# Design review: a minibinder for a Paenibacillus DUF4357 domain-containing protein

Target sequence: MYRLYDPKTNGFALAEFNPNASTKHMHITIKPGSQLAANEVKSGFIANQRSVLLKEGKIVLRNNFYVVLNDVSFSSSGSAAMIMGRHPGSGADRWEHIQTGKSLRMISDEQGMQFEDEEAEIEG

Starting binder, 66 residues: QVDREQAEKYVRQAIKIAKDAGLDKLAKKLKKLLKKMKKSDDEEFDKLLDKVFKVVRKLMLKIMSQ

Folding the sequences together gives this model.
Amino acid sequence: MYRLYDPKTNGFALAEFNPNASTKHMHITIKPGSQLAANEVKSGFIANQRSVLLKEGKIVLRNNFYVVLNDVSFSSSGSAAMIMGRHPGSGADRWEHIQTGKSLRMISDEQGMQFEDEEAEIEG
Amino acid sequence: QVDREQAEKYVRQAIKIAKDAGLDKLAKKLKKLLKKMKKSDDEEFDKLLDKVFKVVRKLMLKIMSQ
């Protein structure tokens, strides 16, 4: 189980990391109860994904956060961007393993996992 | 808008998460809220759902700090 907390927006999430997902764009599954930033965004990716998830009923806007109601899957950088309401730099450096405090990048490197650079997914 | 069936499923999932984490006081509070939601009108239901989201936020932040 991994965590991400953004002190700038107070957005936060718990997530599962699935390195063997059928697509690299679904490696992170954000768990219900997570709360995504709802600030205005210029990012086409964030704005579009908010609209899709609202239409699907997977998030709801309450108390200045998008509350996650169902599992939603993204890349490590895509998920971090949704939580923070902005480009995260690298999602692999922002997700932290709860028990060790190690970043997702550190855990992946230690386990010899091939982990593609996910920053390219949210470039505009 | 969150419908009643979806909201009740969300609360049941949160109760299970709270129990699995050993947070029995929060699990009990969520169970109490679920009972009230089942017999509420639409206006009361919406207010109870806001309380659920506040309790779940506390639950999630406690799990993240472990």

The site combined target strand residues, including F12, L14, G33, R62 and V67, with loop residues such as P32 and L69. Binder helix 3 lay across it, from D46 and D50 beside target R62 to M64 beside target R3, while the N-terminus and helix 1 reached target L69. All structures and binding outcomes were computed, and none was measured in the lab.

Each variant was compared with the parent sequence, the best design up to that point. Replacements always refer to the binder.

## 1. V2I

Engineered into the starting binder, V2I tightened predicted binding. In the N-terminal loop, valine had touched target V60 and L69, whereas the larger isoleucine kept only L69. Binder F53 also left target V60, and binder Q13 settled against target P32. That small rearrangement may have helped, though the contacts gave no clear explanation. V2I was carried forward.

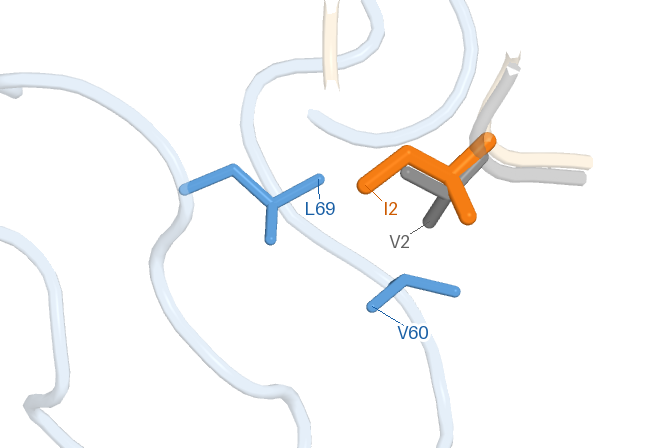
V2I near target V60 and L69, with the old side chain gray, the new one orange and target residues blue. Only one of the repeated predictions is pictured each time, with dashes for its possible hydrogen bonds; the text follows the consensus of the predictions, so the two can differ.

## 2. Q13N+F53A

For Q13N+F53A, predicted binding was much lower. In helix 1, Q13 had rested on target P32 and hydrogen-bonded to N70 and the L69 backbone; the shorter asparagine held no lasting contact. In helix 3, alanine only grazed target R62 and V67 and lost L69, all previously covered by F53. Either loss could have been responsible, and the parent stayed.

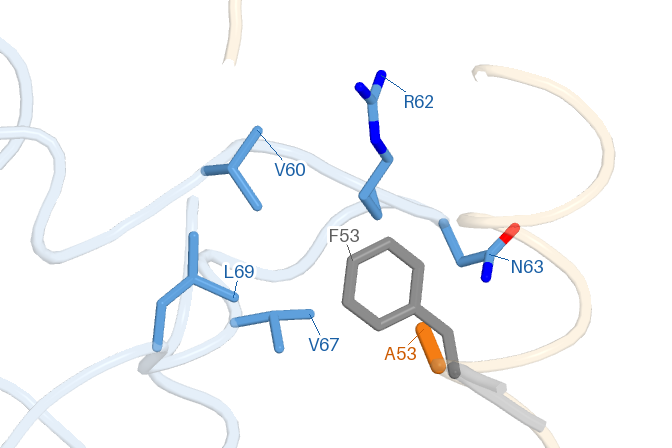
F53A with target V60, R62, N63, V67 and L69.

## 3. Y10S+I63L

Y10S+I63L sharply weakened modelled binding, and the binder could not be placed reliably. Serine removed the helix 1 ring that had covered target P32, G33 and L69, while leucine reshaped the helix 3 contact with target L14. Losing the ring was the larger chemical change, but the effects were not separated. Both were dropped.

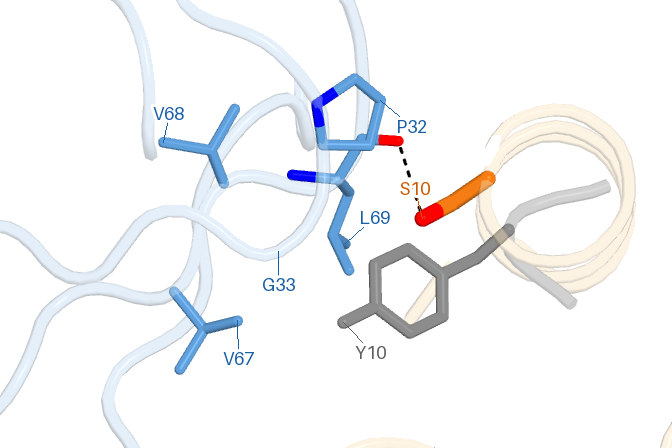
Y10S with target P32, G33, V67, V68 and L69.

## 4. K9Y+Q66F

Predicted binding after K9Y+Q66F was far weaker. K9 in helix 1 and Q66 at the C-terminus had only brushed target N70 and I98, respectively. The tyrosine found no stable partner, the phenylalanine merely skimmed target R3, and binder M64 lost target Y5. The rings added little interface, but these modest changes did not explain so large a decline. Neither was kept.

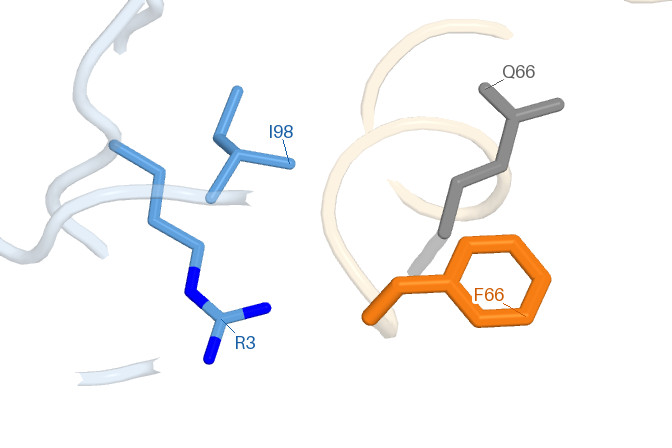
Q66F with target R3 and I98.

## 5. Q13E+M60H

Introduced into the parent sequence, Q13E+M60H greatly loosened predicted binding. Glutamate, which lacks glutamine's amide donor, lost the hydrogen bonds to target L69 and N70 and scarcely reached P32. In helix 3, histidine kept methionine's contacts with target F12, L14 and G33. The contacts therefore pointed toward position 13, without proving it. The parent was retained.

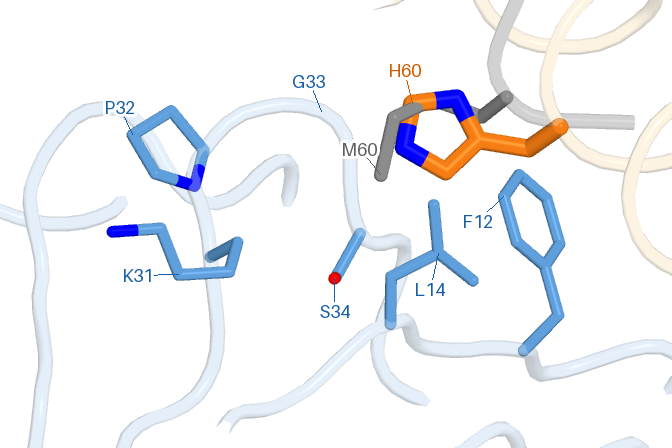
M60H with target F12, L14 and K31 through S34.

## 6. Y10F+F53I

For Y10F+F53I, computed binding was higher. Phenylalanine covered target P32, G33 and L69 as tyrosine had, suggesting that this largely nonpolar patch did not need the hydroxyl. Isoleucine remained against target R62 and V67 but gave up L69, and binder Q6 lost its hydrogen bond to the target G57 backbone. A better nonpolar fit was plausible, though neither replacement could be credited alone. Both entered the parent sequence.

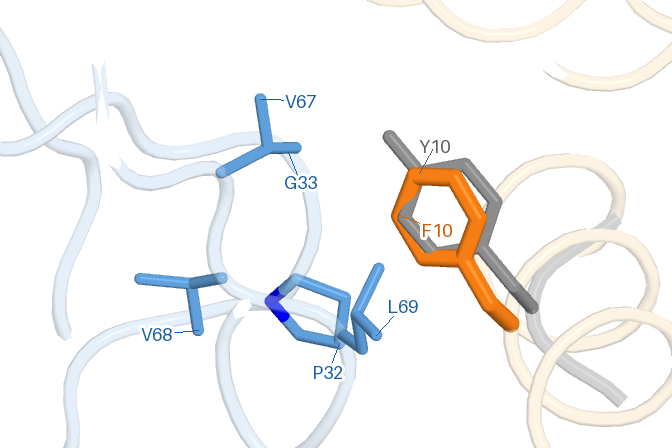
Y10F with target P32, G33, V67, V68 and L69.

## 7. F10N+V56A

F10N+V56A severely weakened predicted binding and left no dependable binding geometry. F10 had covered target P32, G33 and L69, and V56 in helix 3 had also met G33. Because glycine has no side chain, a partner must supply the bulk for close packing, and both smaller residues probably fell short. The variant was discarded.

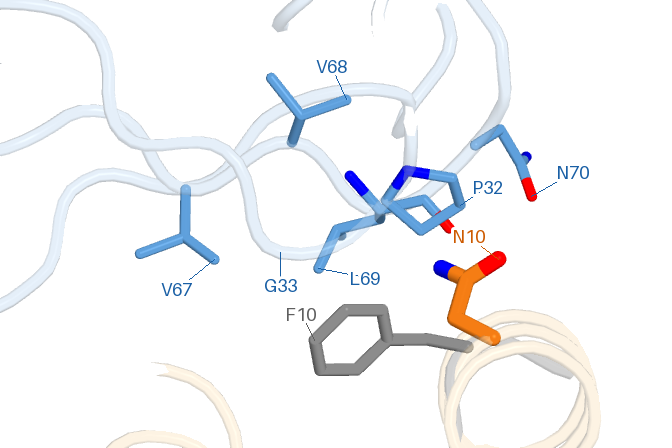
F10N, with the variant laid onto the earlier design's pose, near target P32, G33 and V67 through N70.

## 8. R57K+M60H

Modelled binding after R57K+M60H was stronger. In helix 3, lysine kept arginine's contact with target F12 but lost its packing and hydrogen bond with Q35. Histidine retained target F12, L14 and G33, added S34, and hydrogen-bonded to the P32 backbone. Binder M64 gained target A13, while binder L61 left F12.

A ring able to both pack and donate a hydrogen bond plausibly suited this mix of nonpolar side chains and exposed backbone. However, that bond had been absent in variant 5, with a different parent and partner, and M60H was never tested alone. Both replacements were carried forward.

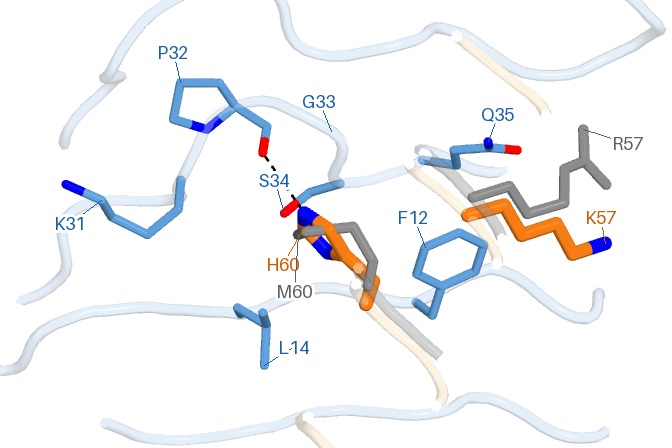
R57K+M60H with target F12, L14 and K31 through Q35.

## 9. I53E+Q66V

Built into the parent sequence, I53E+Q66V loosened predicted binding drastically, with no trustworthy placement of the binder. Glutamate put a charge where isoleucine had lain against target R62 and V67. Since Q66 had hardly reached target I98, position 53 was the likelier cause. The parent stood.

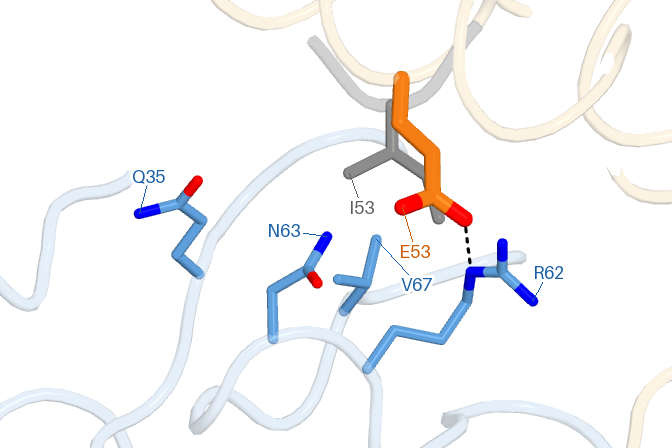
I53E with target Q35, R62, N63 and V67.

## 10. D46N+I63P

For D46N+I63P, expected binding was far lower. Asparagine exchanged the salt bridge to target R62 for neutral hydrogen bonds. Proline lost the target L14 contact and may have distorted the end of helix 3: binder M64 lost its packing and backbone hydrogen bond with target R3. Binder Q13 also lost its bond to target L69. New contacts from binder L61, K62 and M64 apparently did not compensate, and the pair was dropped.

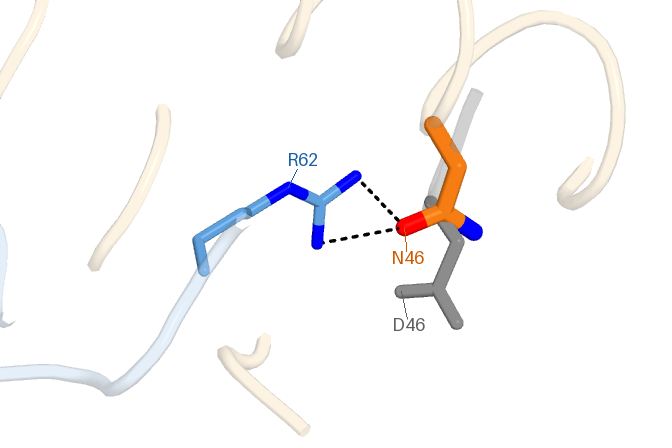
D46N with target R62.

## 11. K9N+H60Y

K9N+H60Y weakened predicted binding. Position 9 remained in marginal contact with target N70. Tyrosine preserved histidine's contacts and added a hydrogen bond to the target K31 backbone, while binder Q6 gained one to the target E56 backbone. The contacts did not account for the decline, so extra hydrogen bonds were no guarantee of improvement. Neither replacement was adopted.

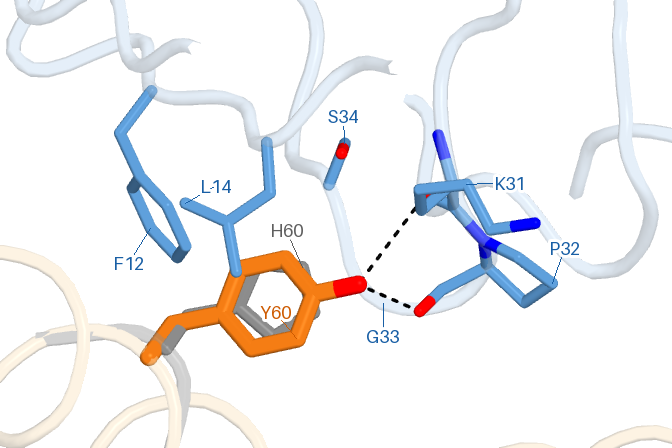
H60Y with target F12, L14 and K31 through S34.

## 12. F10L+D50E

Computed binding after F10L+D50E was much weaker. Leucine reached target P32 and L69 but not G33. In helix 3, the longer glutamate kept the salt bridge to target R62 and added a hydrogen bond to N63. However, binder D46 lost its own bridge to R62, and binder Q13 lost its bond to the target L69 backbone. Either replacement may have unsettled its neighbor, and the parent stayed.

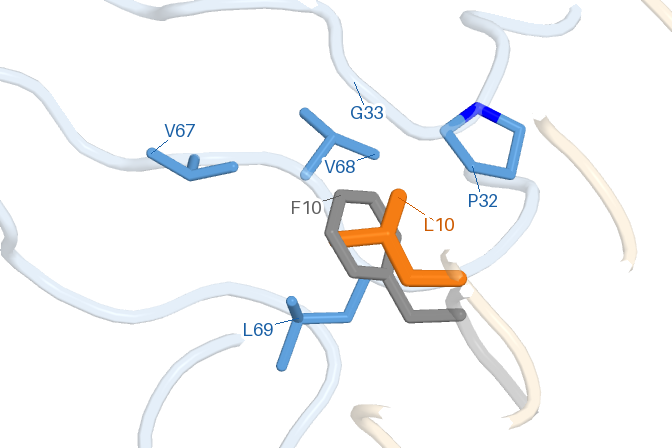
F10L with target P32, G33, V67, V68 and L69.

## 13. I17G+M64I

Added to the parent sequence, I17G+M64I loosened predicted binding. Glycine removed light contacts with target K31 and P32 and may have made helix 1 more flexible; binder Q13 lost target P32 and its bond to L69. Near the end of helix 3, the shorter, branched isoleucine kept target F12 and L14 but lost A13 and R3, including the backbone hydrogen bond. Despite new contacts near the binder's N-terminus, the pair was not retained.

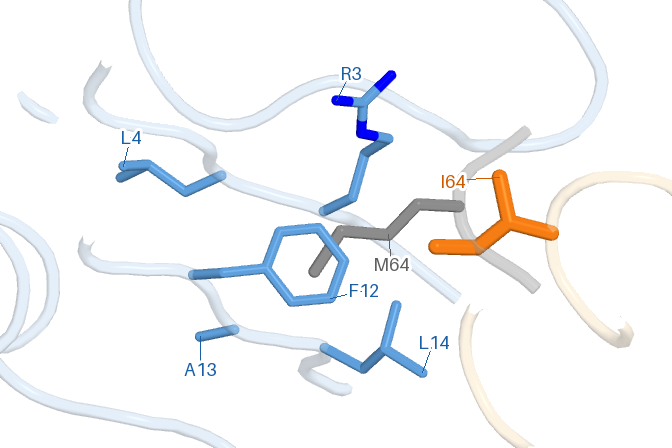
M64I with target R3, L4, F12, A13 and L14.

## 14. F10V+D46E

For F10V+D46E, modelled binding was far lower, and the binder's position was uncertain. Valine was probably too small to span target P32, G33 and L69. Glutamate preserved the charge that had paired with target R62 but lengthened its reach, with unknown effect. The parent was unchanged.

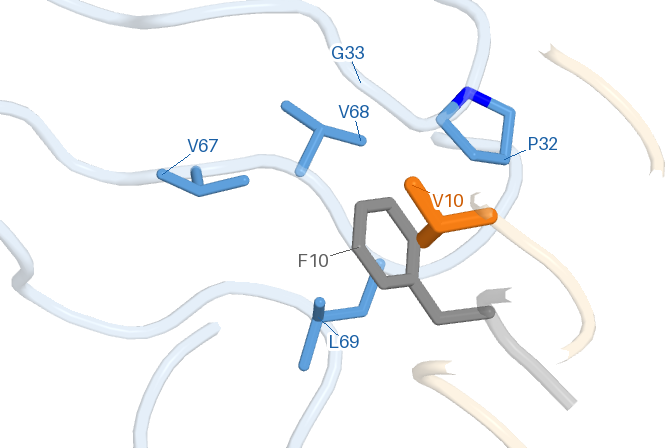
F10V with target P32, G33, V67, V68 and L69.

## 15. K9Q+I53E

K9Q+I53E greatly weakened predicted binding. Glutamine, like lysine, only skirted target N70. Glutamate formed a salt bridge with target R62 but lost V67, and binder D46 lost its bridge to that arginine. The new charge seemed to displace an existing pairing while sacrificing nonpolar contact. Together with variant 9, this argued against glutamate here, and both replacements were dropped.

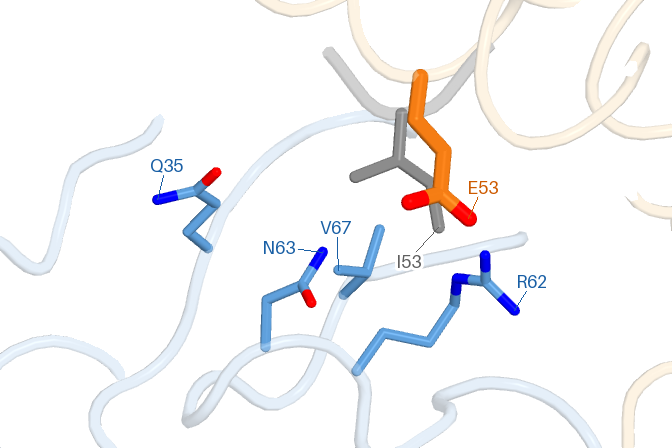
I53E with target Q35, R62, N63 and V67.

## 16. F10N

Predicted binding after F10N was far weaker, and no reliable complex emerged. This isolated position 10: replacing the ring over target P32, G33 and L69 with a small polar amide was sufficient for the loss. It suggested that variant 7 would have fared poorly even without V56A. F10 stayed.

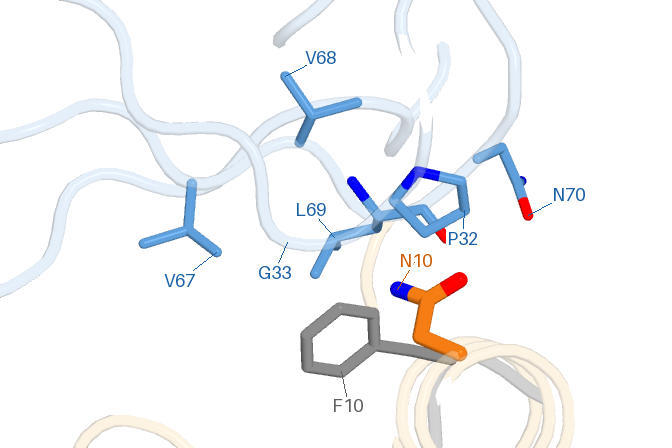
F10N, with the variant laid onto the earlier design's pose, near target P32, G33 and V67 through N70.

## 17. F10L+I53Y

Engineered into the parent sequence, F10L+I53Y substantially loosened predicted binding. Leucine retained only target P32, and binder Q13 again lost its bond to the target L69 backbone. Tyrosine kept isoleucine's contacts with target R62 and V67. The echo of variant 12 suggested that leucine could not stand in for the flat ring, although tyrosine may have contributed. Neither was kept.

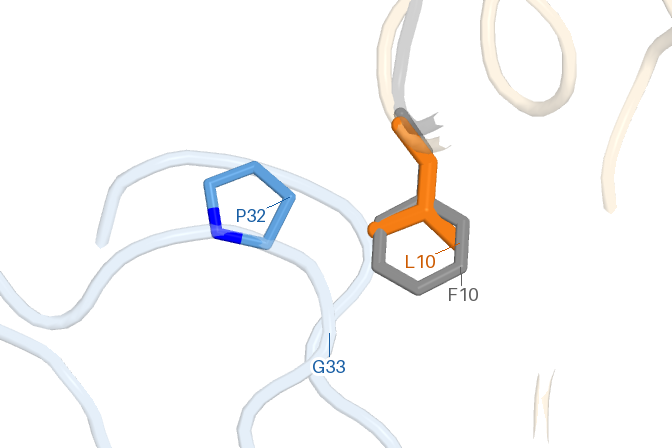
F10L, with the old binder laid onto the new pose, near target P32 and G33.

## The best design and what the target favored

Variant 8, carrying V2I+Y10F+F53I+R57K+M60H, was the best overall. Its interface was modelled with confidence, and its predicted binding was far stronger than that of the starting binder.

Final sequence: QIDREQAEKFVRQAIKIAKDAGLDKLAKKLKKLLKKMKKSDDEEFDKLLDKVIKVVKKLHLKIMSQ

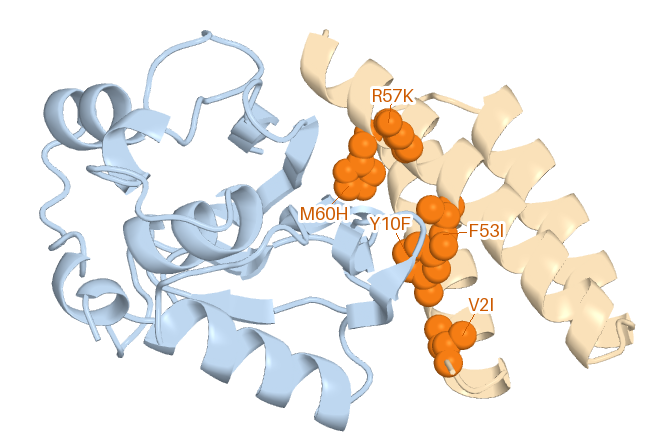
The whole final complex, with the target pale blue, the binder pale orange and side chains that differ from the start as orange spheres.

The predictions most clearly favored an aromatic ring at binder position 10, covering target P32, G33 and L69. Every variant with a smaller residue there fared much worse. Nearby, they favored I2 against target L69 and Q13, whose amide reached target N70 and the L69 backbone.

Along helix 3, the favored arrangement paired D46 and D50 with target R62 and placed a nonpolar residue at 53 against target V67. Binder V56 met target G33, K57 lay against target F12, and H60 combined packing with a hydrogen bond to the target P32 backbone. Binder I63 and M64 covered target L14, with M64 extending to R3.

The predictions discouraged shortening or charging Q13, putting alanine or glutamate at 53, introducing glycine or proline into the helices, and adding rings at peripheral positions 9 and 66. Most of this evidence came from paired replacements, so the individual preferences remained inferences.